# Nanobody replacements against a bacterial aminotransferase class I/II-fold enzyme

Target, a bacterial aminotransferase class I/II-fold pyridoxal phosphate-dependent enzyme: ATLAAALRAIEVLKEEPQRAQNLQHNVEFFLNALHAEGVEAYSPTAIIPIIIGDEQSALQVADELLANGVLAPAIRYPTVAKGTARLRVALMATHTEAELSQTAKLIGAAIRKYKK

Starting nanobody (both chains are numbered sequentially): QVQLVESGGGLVQAGGSLRLSCAASGNTAGIVAMGWYRQTPGSQRELVATIIRRGPSLAGNTNYVDSVKGRFTISGDNAKNTVYLQMSSLKPEDTAVYYCNLLLISEEDEEEYDYWGQGTQVTVSS

Modelled complex:
């Protein structure tokens, strides 16, 4: 490997801890925002499952979120057992607190709207 | 690998009570939630109650299906990775196989894993 390639690898390694810290902050912020909207959720990673249960409700919530620019697909049969549907929200280090707050509000509203 | 051991099911008269328990063992790092689902023959599993981790604790955040609110209580024992379902005022329509579920996210690969118990029968006679 050239000296330039070794220096670039070192620079990339230094950037990864900052992105990880930003991402962890975003996870903590988002979970708190969800809780403020009455949505119970937890994850130790940037992948946030939100348990719904009913497949039709999960699909309706996911469709409404997508229509509002939020990608939170419904994970359902056959990926998971029937009756155990959930949303899957993937956070990025580049998400802003304003985006996360708005997303949490939209999720809470959609869940309440389609709740059986 | 995670194993779930359920207990507490059985036959009970309408209006009676039962307490189900589910203990998780094995590599339980990354638990997100535990819960109870129930199933009758010919139907899909239905959510009954969940308890969601809040910070370091598997306690506090509970959800119930409307048909059991006020009658069933889910609770957790953080030290044992165990959850309980206290069922009161049981009705014949509560008859089902009750399954414990554990949702886990591995920090290593960020994959979601569902683990299920083998089920415990609850039969409520009229």
């Amino acid at each position: 490997a050239t000296l330039a390639a070794a220096l670039r690898a070192i620079e990339v390694l230094k950037e990864e801890p900052q992105r990880a810290q930003n991402l962890q902050h975003n996870v903590e912020f988002f979970l708190n925002a969800l809780h403020a909207e009455g949505v119970e959720a937890y994850s130790p990673t940037a992948i946030i499952p939100i348990i719904i249960g009913d497949e039709q409700s999960a699909l309706q919530v996911a469709d409404e979120l997508l229509a509002n620019g939020v990608l939170a697909p419904a994970i359902r049969y056959p990926t998971v057992a029937k009756g155990t549907a959930r949303l899957r929200v993937a956070l990025m280090a580049t998400h802003t607190e304003a985006e996360l707050s708005q997303t949490a509000k939209l999720i809470g509203a959609a869940i309440r709207k389609y709740k059986k | 690998q995670v194993q779930l051991v359920e207990s507490g099911g059985g036959l009970v008269q309408a209006g009676g009570s039962l307490r189900l328990s589910c203990a998780a063992s094995g590599n339980t790092a990354g638990i997100v939630a535990m819960g109870w689902y129930r199933q009758t023959p010919g139907s899909q599993r239905e959510l009954v109650a969940t308890i969601i981790r809040r910070g370091p604790s598997l306690a506090g955040n509970t959800n119930y299906v409307d048909s059991v609110k006020g009658r069933f209580t889910i609770s957790g024992d953080n030290a044992k990775n165990t959850v309980y379902l206290q069922m009161s005022s049981l009705k014949p329509e509560d008859t089902a196989v009750y399954y414990c579920n554990l949702l886990l996210i591995s920090e290593e690969d960020e994959e979601e894993y569902d683990y299920w118990g083998q089920g415990t029968q609850v039969t409520v006679s009229s």

All structures and effects on binding described here are computed predictions, not measurements.

## Round 1: Arg53Leu/Arg54Asn/Glu110Phe

In the binder's CDR2, Arg53 rests on target Tyr42, while Arg54 lies against His35 and forms a salt bridge with Glu40. Glu110, in CDR3, touches target Thr45. Replacing all three brings a large predicted loss, and the starting design remains the running best. No reliable complex emerges; losing the salt bridge may contribute.

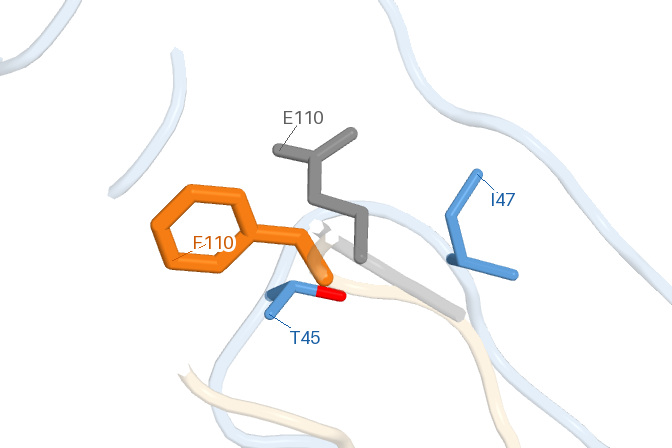
Glu110Phe is overlaid on the earlier pose near target Thr45 and Ile47, with the old side chain gray, the new one orange and target residues blue. These views use one predicted model apiece and draw its polar contacts as dashes; the text counts only contacts that most of the models share.

## Round 2: Ile52Val/Leu103Trp/Glu107Asp

Binder Ile52 (CDR2) covers target Glu40, Ala41 and Tyr42. In CDR3, Leu103 sits against target Pro49, Ile51 and Arg86, and Glu107 against Pro44 and Thr45. The set is predicted to be very harmful and is dropped. The binding mode is uncertain, though tryptophan may be too bulky for the leucine's place.

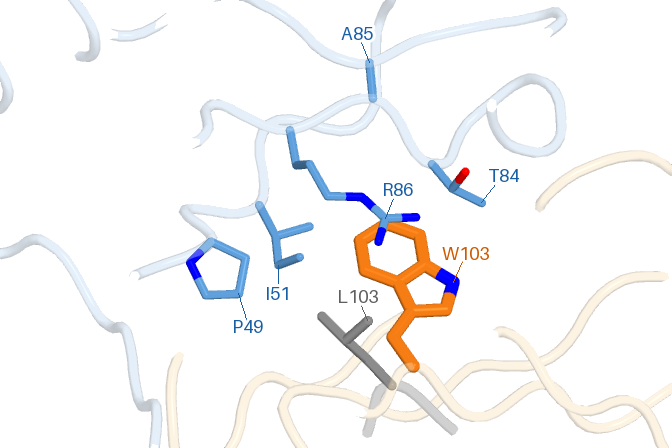
Leu103Trp is shown with target Pro49, Ile51 and Arg86.

## Round 3: Ile52Val

The isoleucine over target Glu40, Ala41 and Tyr42 now changes alone. The result is a predicted gain, and this variant becomes the running best. Valine, a methylene smaller, keeps the same partners, so the contacts do not explain the improvement. It does suggest that the previous loss came from the other replacements.

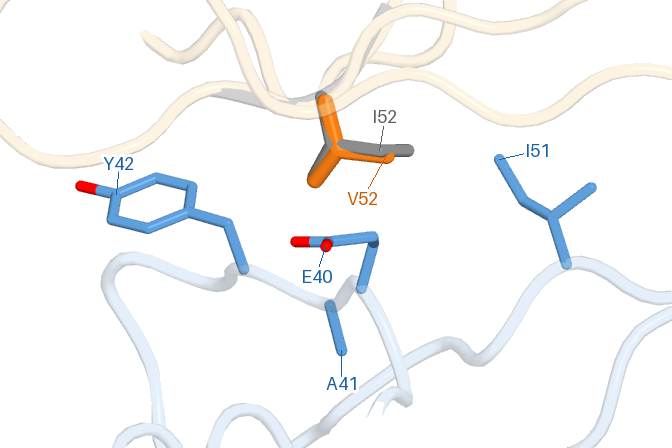
Ile52Val is shown with target Glu40, Ala41 and Tyr42.

## Round 4: Arg54Leu/Leu103Phe/Glu112Phe

In the running best, Arg54 hydrogen-bonds to target His35, Leu103 meets Pro49, Ile51 and Arg86, and Glu112 (CDR3) forms a salt bridge with Arg86. A large predicted loss follows, and nothing is kept.

Leu54 only grazes His35, and both Phe103 and binder Thr50 lose target Ile51. Phe112 spreads over target Ile47, Pro49, Ile75, Arg86 and Arg88, but this broad packing apparently cannot offset the lost polar bonds and contacts.

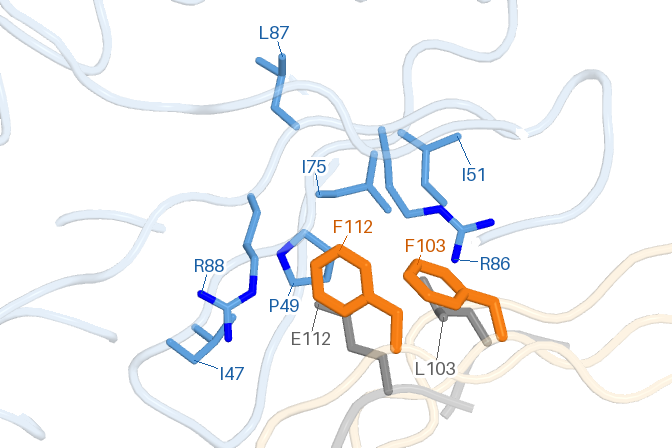
Glu112Phe and Leu103Phe are shown with target Pro49, Ile51, Arg86 and Arg88.

## Round 5: Glu110Leu

Glu110 lies against target Thr45. Leucine here is predicted to be harmless but no better, so the running best stands. It still touches Thr45, while binder Val32 slips off target Tyr42 and binder Ile105 off Pro44. The negative charge at 110 seems dispensable.

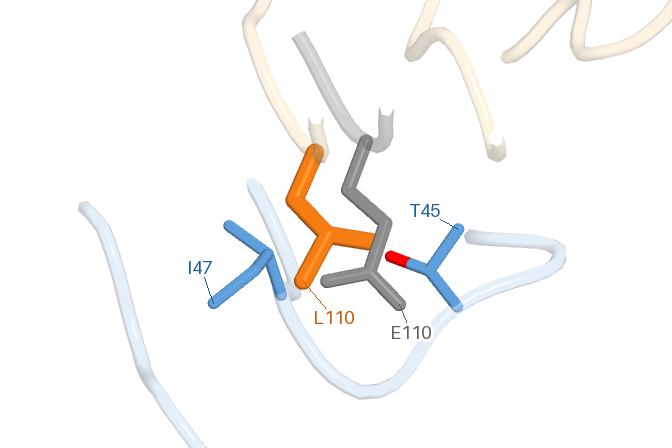
Glu110Leu is shown with target Thr45 and Ile47.

## Round 6: Val32Ile/Ile105Ala/Glu110Lys

Val32 (CDR1) touches target Tyr42, Ile105 (CDR3) spans Pro44, Thr45 and Pro49, and Glu110 meets Thr45. The combination is predicted to be helpful, and all three replacements enter the running best.

Ile32 now reaches target Pro49, Ala105 retains only Pro44, and Lys110 lies on Ile47. Binder Glu112 gains contact with Pro49 and a backbone hydrogen bond with Arg86. A smaller residue at 105 may let the loops settle differently, but no single replacement can take the credit.

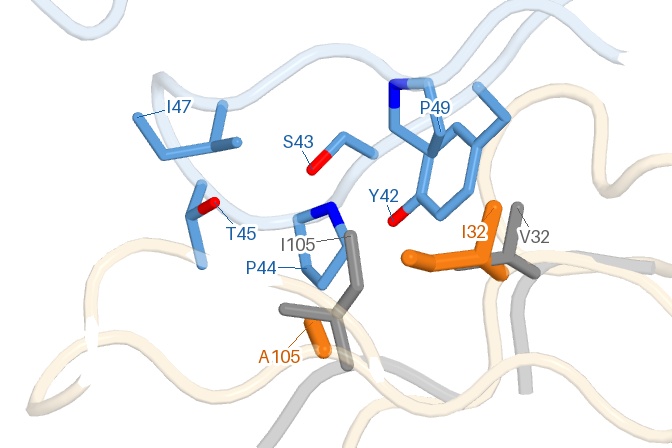
Ile105Ala and Val32Ile are shown with target Tyr42, Pro44, Thr45 and Pro49.

## Round 7: Leu103Tyr/Lys110Glu/Glu112Asp

Leu103 now contacts target Ile51 and Arg86, Lys110 contacts Ile47, and Glu112 forms salt bridges with Arg86 and Arg88. The variant shows a large predicted loss and is set aside. It has no dependable placement on the target; a larger ring at 103 and a shorter acid at 112 could both disturb the fit around Arg86.

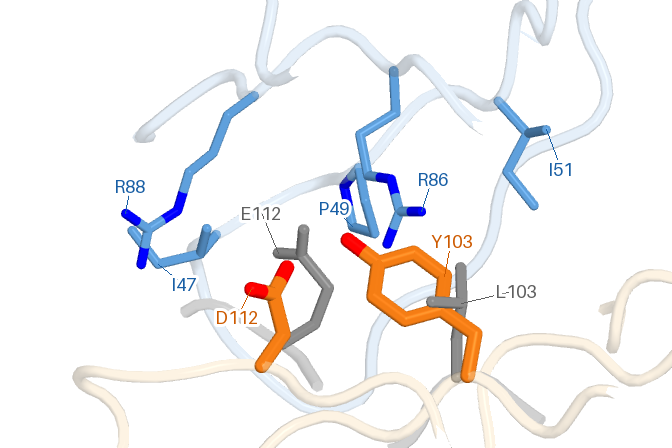
Leu103Tyr and Glu112Asp are shown with target Ile51, Arg86 and Arg88.

## Round 8: Leu103Ile

Leu103, against target Ile51 and Arg86, is exchanged for its isomer. This is predicted to be very harmful, and leucine stays.

Ile103 keeps Ile51 but loses Arg86. Binder Glu112 also gives up its packing against Pro49 and Arg86 and its backbone hydrogen bond, although Lys110 gains one with target Arg88. Isoleucine branches closer to the backbone, so shape seems to matter here even when size and hydrophobicity are preserved.

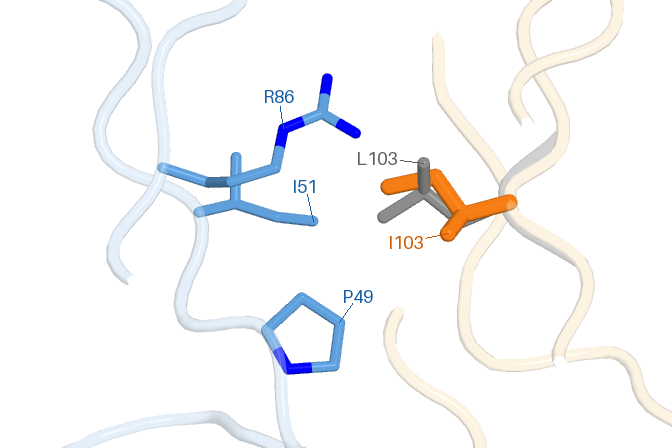
Leu103Ile is shown with target Pro49, Ile51 and Arg86.

## Round 9: Arg53Ile/Arg54Lys/Glu112Arg

Arg53 leans on target Tyr42, Arg54 bonds to His35, and Glu112 pairs with Arg86 and Arg88. With a large predicted loss, the set is discarded. The complex is too uncertain to interpret, but a positive charge facing the target's arginines is a likely source of repulsion.

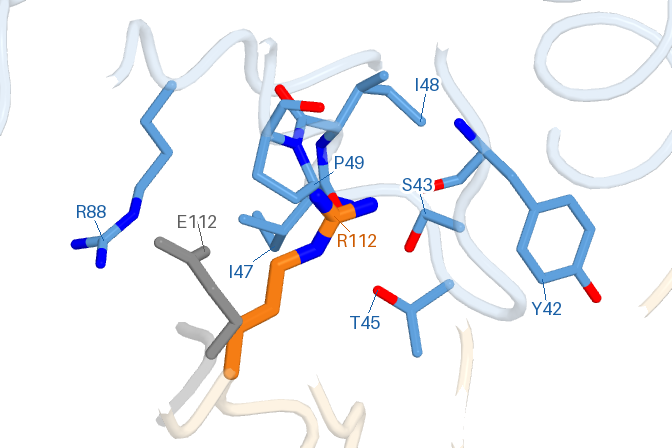
Glu112Arg is overlaid on the earlier pose near target Ile47, Pro49 and Arg88.

## Round 10: Gly30Ile/Ile32Trp/Glu111Trp

In CDR1, Gly30 brushes target Pro44 and Ile32 rests on Pro49; in CDR3, Glu111 lies along target Arg88. The predicted loss is large, leaving the running best unchanged. No convincing pose is found. Every replacement adds bulk, and crowding is one possible cause.

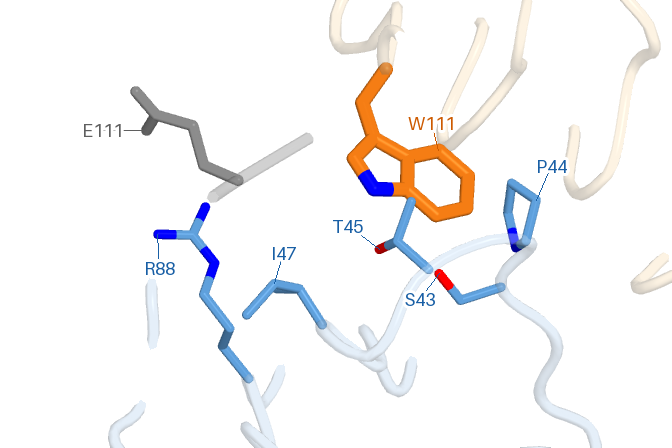
Glu111Trp is overlaid on the earlier pose near target Thr45, Ile47 and Arg88.

## Round 11: Leu103Tyr/Ser106Asp/Glu112Asp

Leu103 and Glu112 both engage target Arg86, whereas Ser106 (CDR3) has no consistent partner. The trio is predicted to be very harmful and is not retained. As in round 7, the binding mode is unresolved, which casts suspicion on the shared Leu103Tyr/Glu112Asp pair without separating its members.

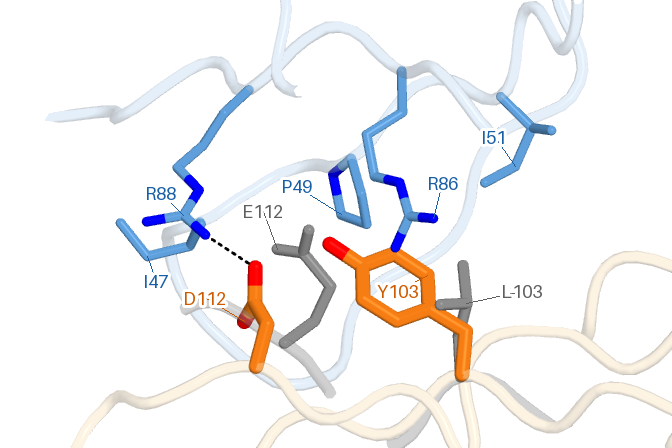
Leu103Tyr and Glu112Asp are shown with target Pro49, Ile51, Arg86 and Arg88.

## Round 12: Arg54His

Arg54 packs against target His35 and hydrogen-bonds to it. Histidine gives a predicted loss, so arginine stays. His54 makes no lasting contact, probably because it is too short to reach. Elsewhere, the backbone hydrogen bond between binder Glu112 and target Arg86 disappears.

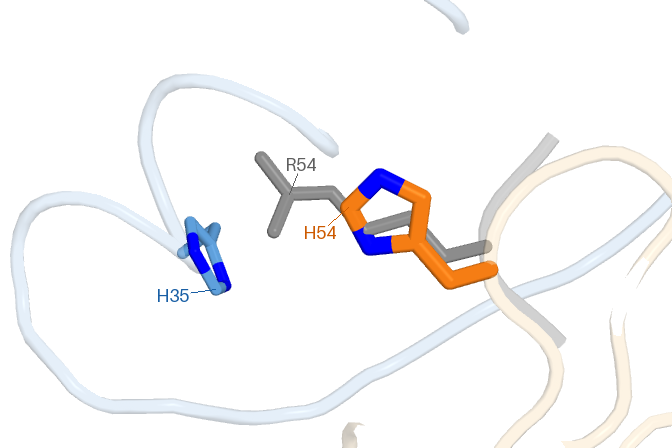
Arg54His is shown with target His35.

## Round 13: Leu103His/Lys110Asp/Glu112Asp

These CDR3 residues meet the target at Ile51 and Arg86 (Leu103), Ile47 (Lys110), and Pro49, Arg86 and Arg88 (Glu112). A large predicted loss rules the variant out. Its placement is unreliable, though polar histidine is plausibly a poor substitute for leucine against Ile51.

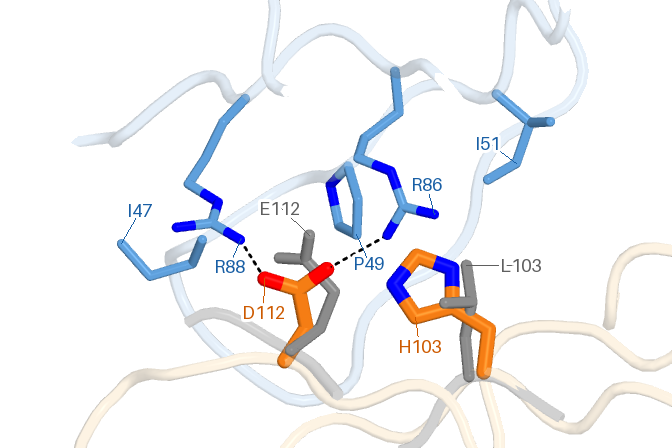
Glu112Asp and Leu103His are shown with target Ile51, Arg86 and Arg88.

## Round 14: Ala105Val

Ala105 touches target Pro44. Adding two methyl groups is predicted to be very harmful, and alanine is kept.

Val105 shifts to target Thr45 and Pro49. Binder Glu112 loses its packing and backbone hydrogen bond with Arg86, while it and Lys110 gain contacts with Arg88. The extra bulk probably displaces CDR3. Earlier designs accommodated isoleucine here, so this sensitivity may depend on the neighboring replacements from round 6.

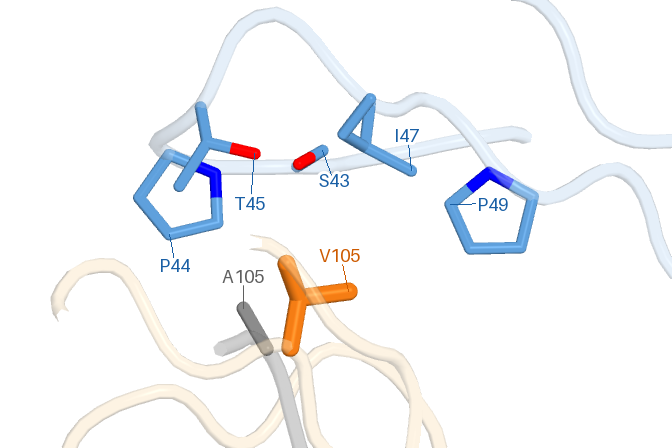
Ala105Val is shown with target Pro44, Thr45 and Pro49.

## Round 15: Val52Ala/Arg53Leu/Glu112Asp

Val52 covers target Glu40, Ala41 and Tyr42, Arg53 also touches Tyr42, and Glu112 bridges Arg86 and Arg88. The outcome is a large predicted loss, and none is carried forward. No trustworthy pose results; shortening side chains in both loops may loosen separate patches at once.

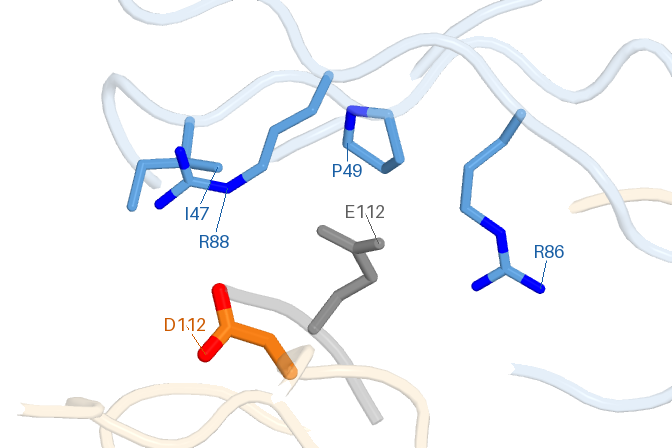
Glu112Asp is shown with target Pro49, Arg86 and Arg88.

## Round 16: Val52Lys/Lys110Phe/Glu112Arg

Val52 sits on the target's Glu40 to Tyr42 stretch, Lys110 on Ile47, and Glu112 against Arg86 and Arg88. Together the replacements are predicted to be very harmful, and the running best holds. The complex is poorly defined, with charge reversal at 112 again a suspect.

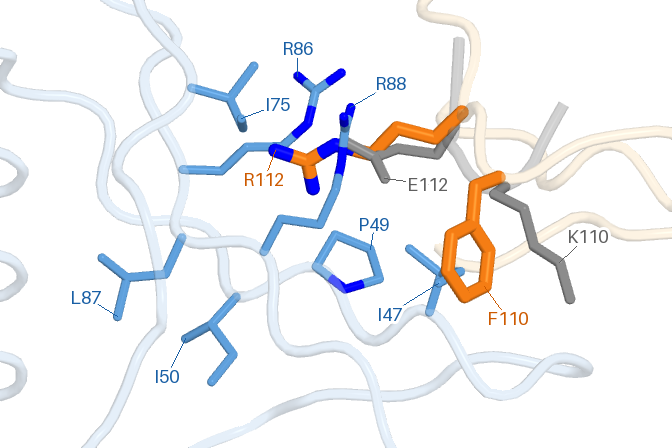
Glu112Arg and Lys110Phe are overlaid on the earlier pose near target Ile47, Arg86 and Arg88.

## Round 17: Gly30Arg/Ile31Leu/Lys110Phe

In CDR1, Gly30 and Ile31 only skim target Pro44 and Tyr42, respectively, while Lys110 rests on Ile47. A predicted gain makes this the running best, with all three retained.

Arg30 now packs against Pro44, whereas Leu31 and Phe110 make only glancing contact with Tyr42 and Ile47. Binder Gln44 loses target Gly83, and binder Glu107 loses Thr45. The arginine's long chain against the proline ring may explain the gain, but it is not tested alone. Phe110, also present in rounds 1 and 16, is evidently acceptable in this setting.

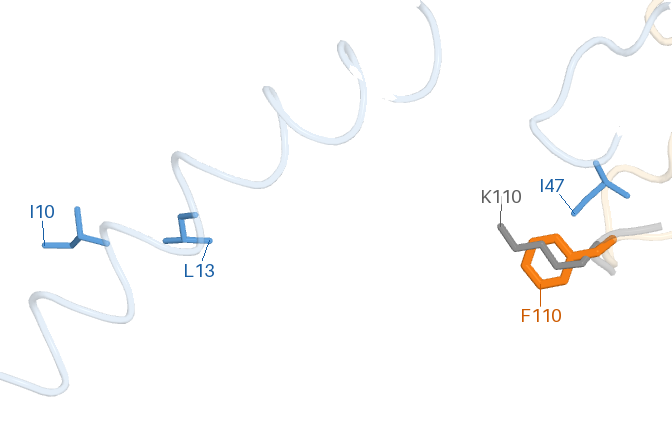
Lys110Phe is shown with target Ile10, Leu13 and Ile47.

## Round 18: Arg30Gly/Ala105Phe/Glu112Asp

Arg30 and Ala105 both touch target Pro44, and Glu112 engages Pro49, Arg86 and Arg88. The predicted loss is large, and the set is dropped.

Gly30 has no stable contact, and Phe105 covers Pro44 and Thr45. Asp112 preserves the salt bridges and backbone hydrogen bond but no longer packs against Arg86. Charge pairing alone thus seems insufficient; lost packing or bulk at 105 could be responsible.

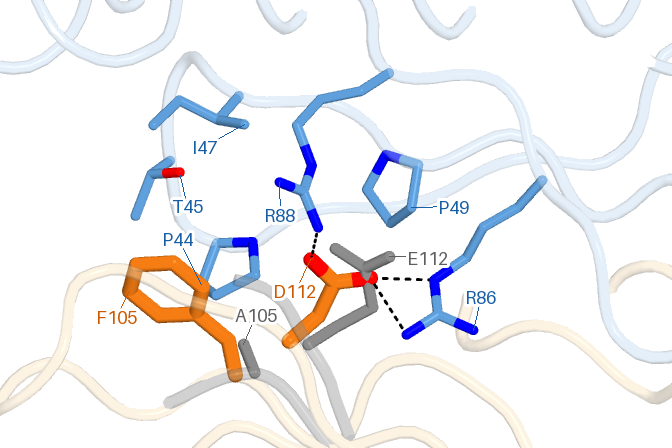
Glu112Asp and Ala105Phe are shown with target Pro44, Thr45, Arg86 and Arg88.

## The resulting design

The best design overall comes from round 17 and carries Gly30Arg/Ile31Leu/Val32Ile/Ile52Val/Ile105Ala/Glu110Phe. It shows a large predicted gain over the start, with a confidently modelled interface.

Final nanobody: QVQLVESGGGLVQAGGSLRLSCAASGNTARLIAMGWYRQTPGSQRELVATIVRRGPSLAGNTNYVDSVKGRFTISGDNAKNTVYLQMSSLKPEDTAVYYCNLLLASEEDFEEYDYWGQGTQVTVSS

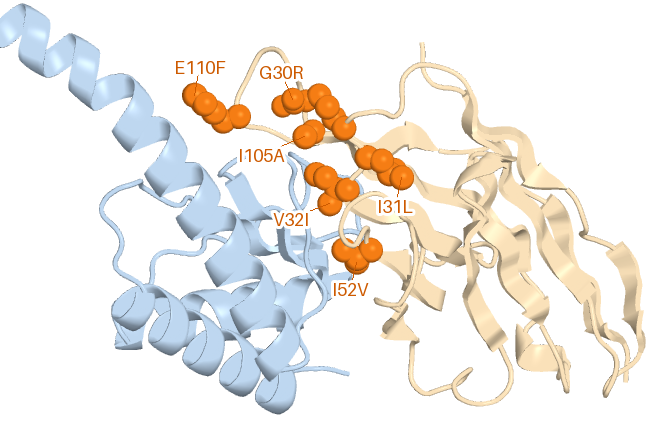
The whole final complex is shown with the target pale blue, the binder pale orange and side chains that differ from the start as orange spheres.

## What this target wants from a binder

The predictions favor acidic CDR3 residues facing the target's arginines: Glu112 pairs with Arg86 and Arg88, and Asp114 with Arg86. Every variant replacing Glu112 fares much worse, though always alongside other changes. Nearby, target Pro49, Ile51 and Arg86 favor leucine at binder position 103, with Ile32 adding cover on Pro49. Target Pro44 is met by a small Ala105 and a long Arg30.

In CDR2, the predictions favor a compact valine at 52 over target Glu40 to Tyr42, and a long hydrogen-bonding arginine at 54 for His35. Arg53 keeps its contact with Tyr42 but is never changed alone. Framework residues Tyr37 and Trp116 lie on target Thr84, though neither is varied. Position 110 is more permissive, accepting glutamate, leucine, lysine or phenylalanine in suitable backgrounds.

The clearest things to avoid are isoleucine at 103, valine at 105 in the rearranged interface, and histidine at 54. On the weaker evidence of combined replacements, the predictions also disfavor aromatic rings at 103 and a shortened, uncharged or positive side chain at 112.